Interviewer: The target is the C1q domain of mouse multimerin-1, and the site is a patch made mostly of loops. The binder is a helical miniprotein of 89 residues.

Target sequence: RYAPMVAFFVSHTHGMTAPGPILFNDLSVNYGASYNPRTGKFRIPYLGVYIFKYTIESFSAHISGFFVVDGVDKLRFESENADNEIHCDRVLTGDALFELNYGQEVWLRLVKGTIPIKYPPVTTFSGYLLYRT

Starting binder: SEKLREMIKEAEAALERAYETGNFEEALDEIMRLIEENRDEFSEEARALFDYQKKYVSEISSYDKKRLEATAEFKLSALKNELKEQEAQ

Folding the sequences together gives this model.
């Protein structure tokens, strides 16, 4: 029986204050070499069902962004304080399960908020091929 | 504000010197002093971010040039973001 090894677990260690792709610069796992830390994108190597998880640390009154597939915003992550209060260590998590085709790209886009610099990091992104279809 | 613009220019100069000399600890120390001496120039959110980060900065080894560089660059970007937020209001 043959199952391709496709999995990544990457961390964001340098902080981020401007909108844009969240770049995960610290690669703990990158089987199949499908995650590119310079673009922040995971490229689908086989047609199949993929699971993803993300954790975003925020230090801002409002954080928002998207889980993106092929340039289309598929899932939103967002949190806003009711009275514009500042909270330390606010952490958002999300999961995604999609059937995806060869060559599609998945990434996280920050629209608003600050990801603080922290060691060891809280902000992570991971995924793996659950099964081919 | 004009003072925030001056701080950003000073922070940029400190980092420029660090890229020439390799001394990112000095640049980070300069930027942290600028921030601490000018707390009144920042929004409550920006002050809270800087205060939150202090303990993690103190943990950075003086020999860890990559972390010192990344931290100094992050603080510069936070100053620039604060100016951008202030001018948008």
């Amino acid at each position: 029986r043959y199952a391709p090894m496709v999995a990544f677990f990457v961390s964001h260690t340098h902080g981020m204050t401007a909108p844009g792709p969240i770049l995960f610069n610290d690669l703990s796992v990158n089987y199949g070499a499908s995650y590119n830390p310079r673009t922040g994108k995971f490229r689908i190597p086989y047609l199949g069902v993929y699971i993803f998880k993300y954790t975003i640390e925020s230090f801002s009154a409002h954080i928002s962004g998207f889980f993106v597939v092929d340039g289309v915003d598929k899932l939103r992550f967002e949190s806003e304080n009711a009275d514009n209060e500042i909270h330390c260590d606010r952490v958002l998590t999300g999961d995604a399960l999609f059937e995806l085709n060869y060559g599609q790209e998945v990434w996280l886009r920050l629209v608003k908020g600050t990801i603080p610099i922290k060691y060891p990091p809280v902000t992570t992104f991971s995924g793996y091929l659950l099964y081919r279809t | 504000s004009e003072k925030l613009r001056e701080m950003i220019k000073e922070a940029e100069a400190a980092l420029e010197r660090a890229y020439e000399t390799g001394n990112f600890e000095e640049a980070l120390d300069e930027i942290m002093r600028l921030i601490e001496e000018n707390r009144d120039e920042f929004s409550e959110e920006a002050r809270a971010l800087f205060d939150y980060q202090k303990k993690y900065v103190s943990e950075i080894s003086s020999y860890d040039k990559k972390r010192l560089e990344a931290t100094a660059e992050f603080k510069l970007s936070a100053l620039k973001n604060e100016l951008k937020e202030q001018e948008a209001q």

How do they meet?

Designer: Binder helix 3 lies against target Phe59, Ile86 and Lys118, while helix 4 covers target Thr17, Ile117 and Tyr119. All structures and outcomes here are computed, not measured. Each step makes replacements in the template, the best binder so far.

Interviewer: What comes of Y52L in helix 3, with A70S and F74M in helix 4?

Designer: It ranks far lower, with no reliable placement. In the template, Tyr52 hydrogen-bonds to target Glu57, Asp89 and Lys118, and Phe74 rests against target Thr17 and Ile117. Losing both rings and the hydroxyl may explain the drop.

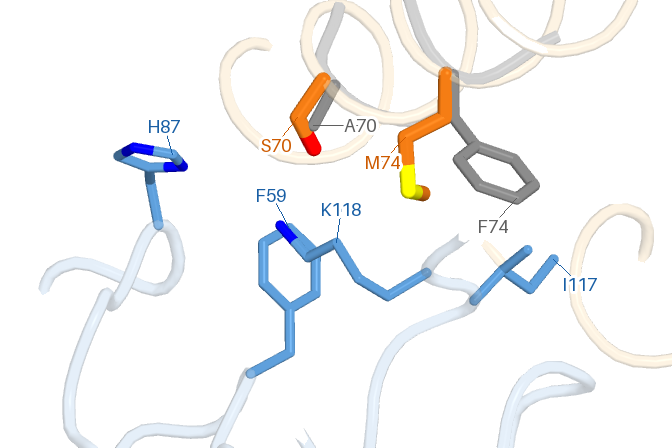
F74M and A70S, with the old binder overlaid on the new pose, show old side chains in gray, new in orange, and target Phe59, His87, Ile117 and Lys118 in blue. These views use one predicted model apiece and draw its polar contacts as dashes; the discussion ignores those that don't recur across predictions.

Interviewer: And E45W, A48Q and R67F?

Designer: Predicted binding is much weaker, and the pose is uncertain. Binder Glu45 and Ala48 sit against target Ile86, and binder Arg67 against target Tyr119. Larger side chains may crowd helix 3.

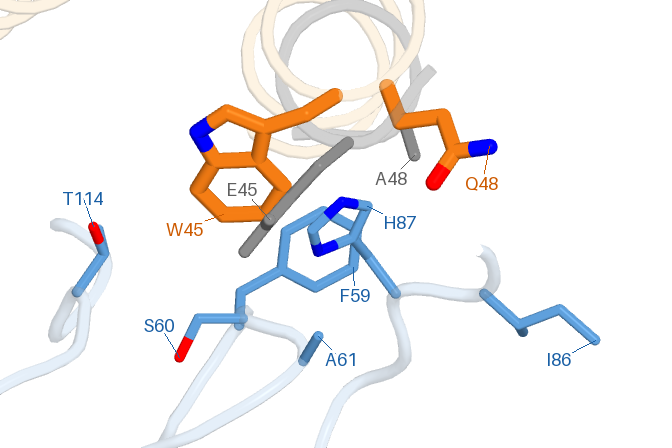
E45W and A48Q appear with target Phe59, Ser60 and Ile86.

Interviewer: What about K66E, E69R and T71F in helix 4?

Designer: This ranks far higher and becomes the template. Binder Thr71 only grazes target Ile117, whereas phenylalanine packs against it and neighboring Tyr119. Binder Phe74 also gains target Met16, though binder Gln53 loses its packing on target Ile117. The new ring plausibly fills a hydrophobic gap, since the other replacements make no lasting contact, but it isn't tested alone.

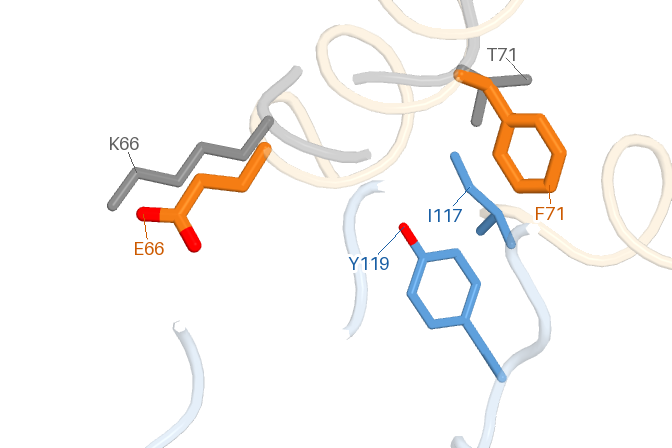
T71F and K66E appear with target Ile117 and Tyr119.

Interviewer: Y56Q alone, in helix 3?

Designer: It is superior by the score and is kept. Both side chains lie against target Lys118, so the contacts don't explain the gain.

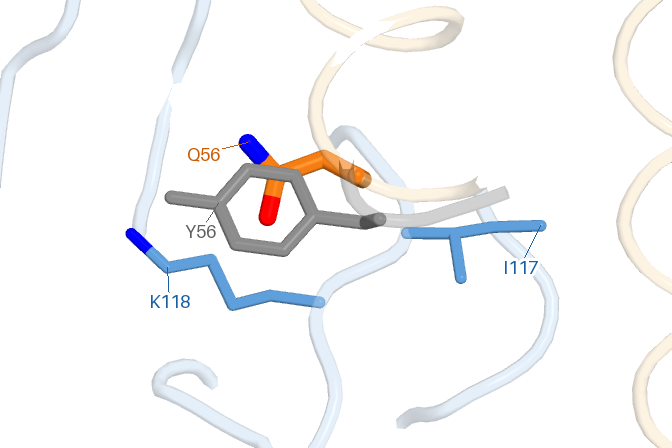
Y56Q is drawn beside target Ile117 and Lys118.

Interviewer: How do Q53W, F71V and A78Q fare?

Designer: They rank far lower, without a dependable pose. The template's Gln53 hydrogen-bonds to the backbone of target Ile117, its Phe71 covers that isoleucine, and its Ala78 brushes target Thr17. Bulky tryptophan and short valine may spoil that fit.

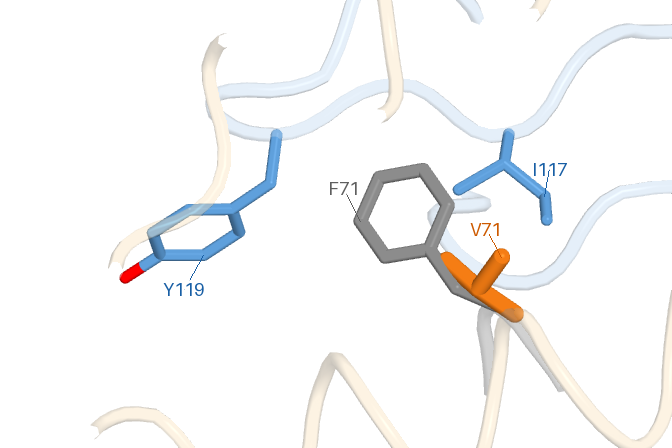
F71V is shown with target Ile117 and Tyr119.

Interviewer: And L49Y, R67W and F74Y?

Designer: The design is far inferior by the score, and its placement is unclear. The template's Leu49 meets target Phe59 and Thr114, its Arg67 meets target Tyr119, and its Phe74 nestles between loops. These spaces may not accept extra bulk.

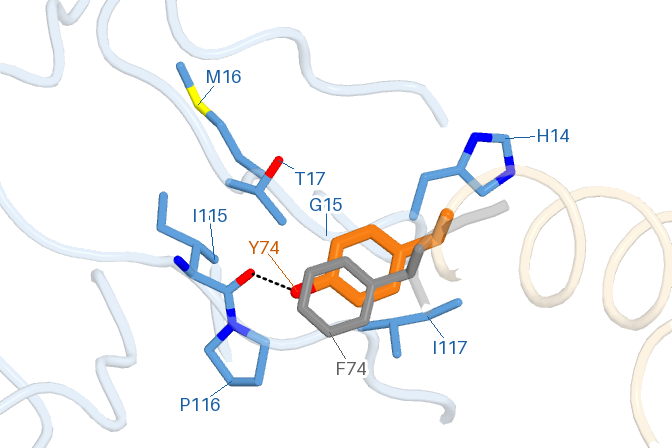
F74Y appears with target His14 to Thr17 and Ile115 to Ile117.

Interviewer: What does the step with Q53I, R67N and F71L give?

Designer: Much weaker predicted binding. Binder Ile53 cannot make glutamine's hydrogen bond to the target backbone, and binder Leu71 loses target Tyr119, which binder Asn67 still touches. Binder Ser77 also loses its bond to target Thr17. New hydrogen bonds from binder Gln56 apparently don't compensate.

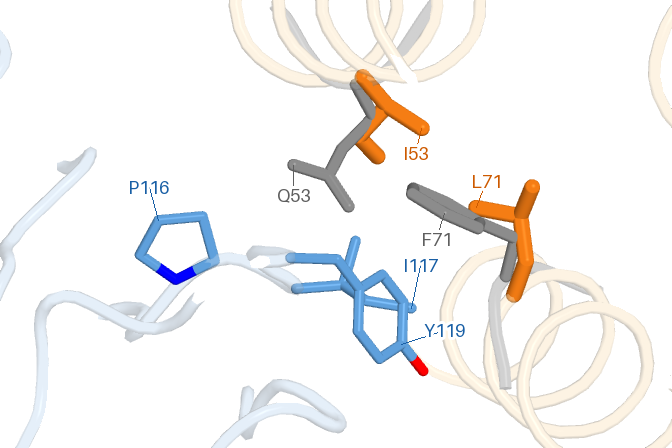
Q53I and F71L are drawn with target Pro116, Ile117 and Tyr119.

Interviewer: Y19R in helix 1, E25R in helix 2, and Q56E?

Designer: The ranking is about level, so the template stays. Neither arginine engages the target steadily. Binder Glu56 lets go of target Lys118, while binder Tyr52 and Gln53 gain packing there, perhaps offsetting the loss.

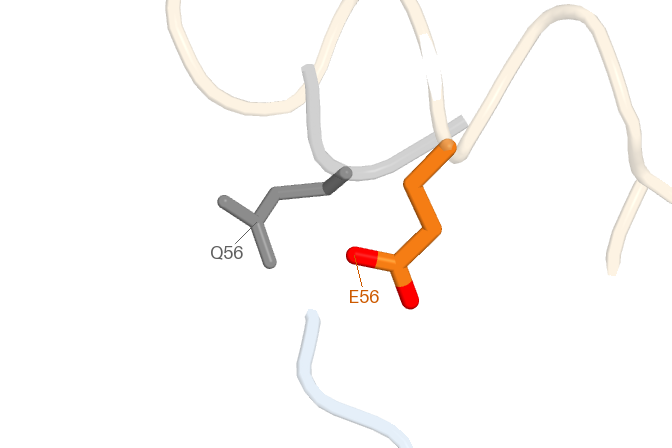
Q56E is shown with the old binder overlaid on the new pose and no target residue near enough to draw.

Interviewer: What about E45L, F74H and S77N?

Designer: That ranks far lower, with no trustworthy pose. The template's Glu45 hydrogen-bonds to the backbone of target Ala61, and its Ser77 to target Thr17. Both bonds are put at risk, and histidine may be too polar for phenylalanine's place.

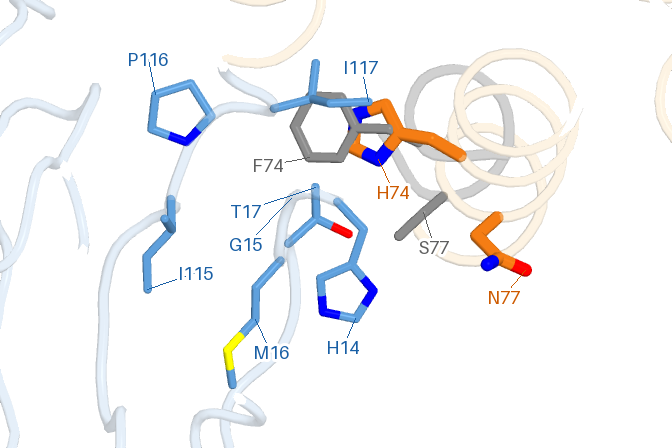
F74H and S77N appear with target Met16, Thr17 and Ile117.

Interviewer: And Q56E, I60Q and A70V?

Designer: They rank slightly higher and are carried forward. Binder Glu56 stays against target Lys118 and hydrogen-bonds to the backbone of target Tyr119. Glancing contacts become packing, for binder loop residue Gln60 against target Tyr119 and for binder Val70 against target His14 and Ile117. The earlier step containing Q56E is level, so its value may depend on its neighbors.

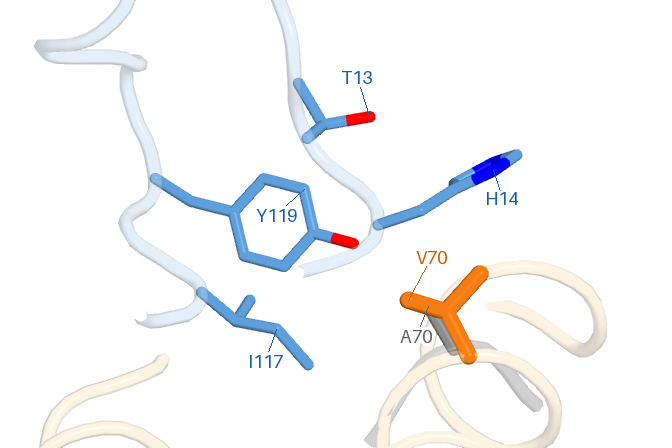
A70V is drawn with target Thr13, His14, Ile117 and Tyr119.

Interviewer: K9R and E20R in helix 1, with N81Q in helix 4?

Designer: Predicted binding is about unchanged, and they aren't kept. The arginines have no stable target contact, and binder Gln81 touches target Thr17 as asparagine does. Binder Glu44 and Glu45 gain target His87, but Glu45 also nears the like charge of target Glu85.

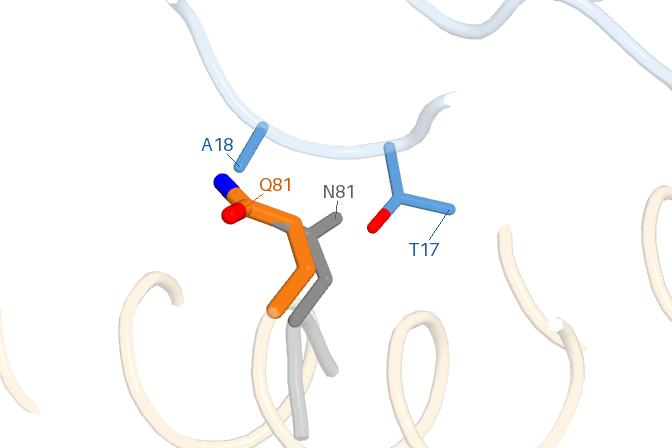
N81Q is shown beside target Thr17 and Ala18.

Interviewer: How about E56I, F74V and S77K?

Designer: By the score this is far inferior, and the pose is unresolved. Isoleucine cannot make binder Glu56's hydrogen bond, valine probably cannot span target Gly15 to Thr17 as the ring does, and lysine may be too long to replace serine at target Thr17.

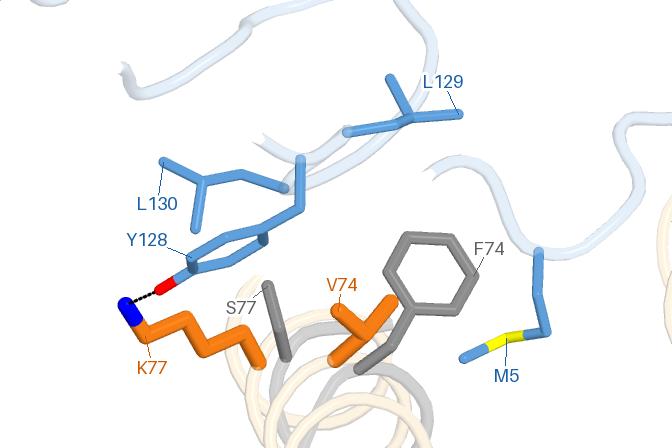
F74V and S77K, with the old binder overlaid on the new pose, appear with target Met5, Tyr128, Leu129 and Leu130.

Interviewer: And F74V with E45V and E56G?

Designer: It also ranks far lower and lacks a reliable placement. Along with the ring go the side chains that bond to the target backbone at Ala61 and Tyr119, and glycine may loosen helix 3. F74V is a shared suspect, but isn't isolated.

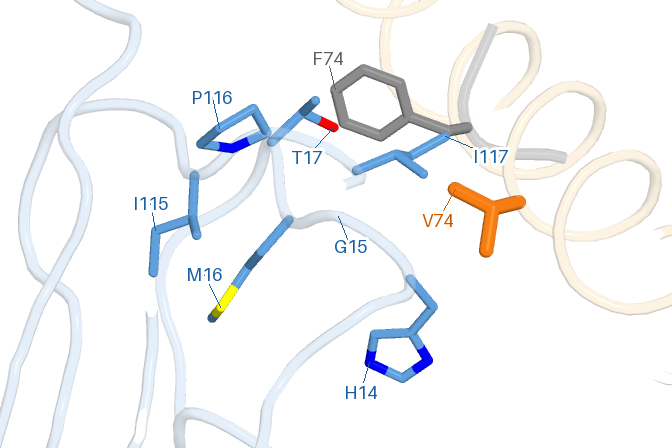
F74V is drawn with target Gly15, Met16, Thr17 and Ile117.

Interviewer: What follows from E44W, E45L and Q60K?

Designer: The design is predicted to bind much more weakly. Binder positions 44 and 45 trade target Ile86 for Cys88, and the bond to target Ala61 disappears. Binder Lys60 leaves target Tyr119, and binder Tyr52 loses target Asp89. The tryptophan's hydrogen bond to target Glu85 and a salt bridge from binder Glu56 to target Lys118 seem insufficient in return.

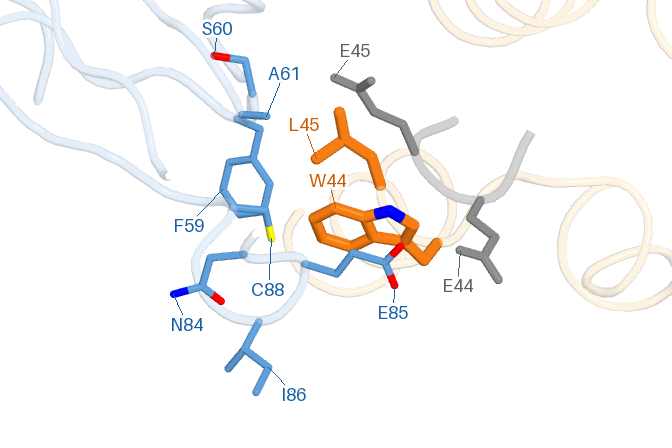
E45L and E44W appear with target Ser60, Glu85, Ile86 and Cys88.

Interviewer: R67K, K80R and Q86L, all in helix 4?

Designer: Predicted binding is tighter, making this the template. Binder Lys67 lies against target Tyr119 as arginine does, and the other two make no steady contact. The contacts leave this gain unexplained.

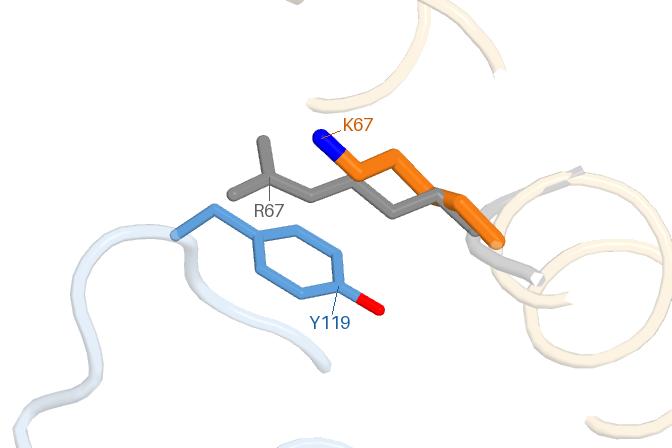
R67K is shown beside target Tyr119.

Interviewer: And Y52I alone?

Designer: It ranks lower and is dropped. Isoleucine keeps target Phe59 but loses target Pro116 and the hydrogen bonds to target Glu57, Asp89 and Lys118. Binder Glu45 also loses its bond to target Ala61. This single replacement suggests that hydrophobic contact alone cannot stand in for tyrosine among these charged residues.

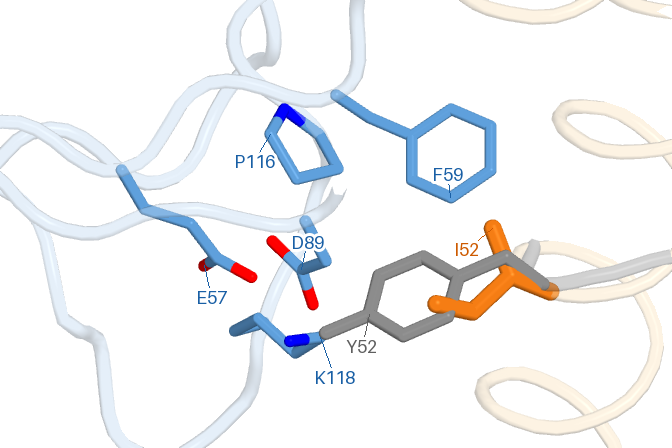
Y52I is drawn with target Glu57, Phe59, Asp89, Pro116 and Lys118.

Interviewer: Which design is best overall?

Designer: The one carrying Y56E, I60Q, K66E, R67K, E69R, A70V, T71F, K80R and Q86L. It ranks far higher than the start, and its interface is predicted with confidence.

Final binder: SEKLREMIKEAEAALERAYETGNFEEALDEIMRLIEENRDEFSEEARALFDYQKKEVSEQSSYDKEKLRVFAEFKLSALRNELKELEAQ

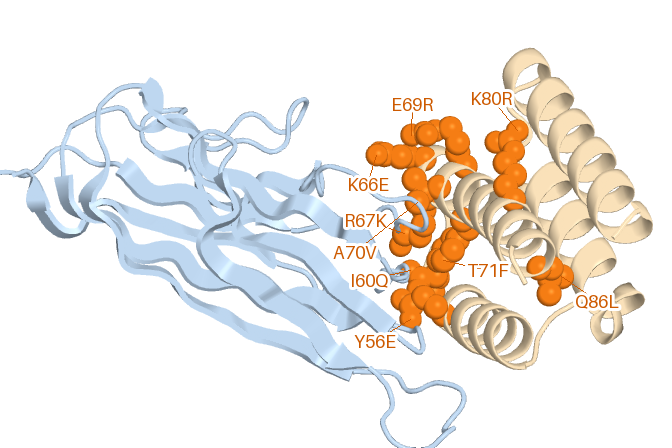
The final complex shows the target in pale blue and the binder in pale orange, with side chains that differ from the start as orange spheres.

Interviewer: So what does this target want from a binder?

Designer: On helix 3, the predictions favor Tyr52 facing the target's charged cluster, with Glu45, Gln53 and Glu56 hydrogen-bonding to target loop backbones. Small Ala48 and aliphatic Leu49 complete that binder face against target Phe59, and the binder's loop offers Gln60 to target Tyr119.

On helix 4, they favor hydrophobic Val70, Phe71 and Phe74 around target Ile117, binder Lys67 against target Tyr119, and the binder's small, polar Ser77 at target Thr17. They disfavor shrinking those rings or making them polar, crowding helix 3, and trading its hydrogen-bonding side chains for hydrophobic ones. Only binder positions 52 and 56 are changed alone, so the rest is inferred from contacts and grouped replacements.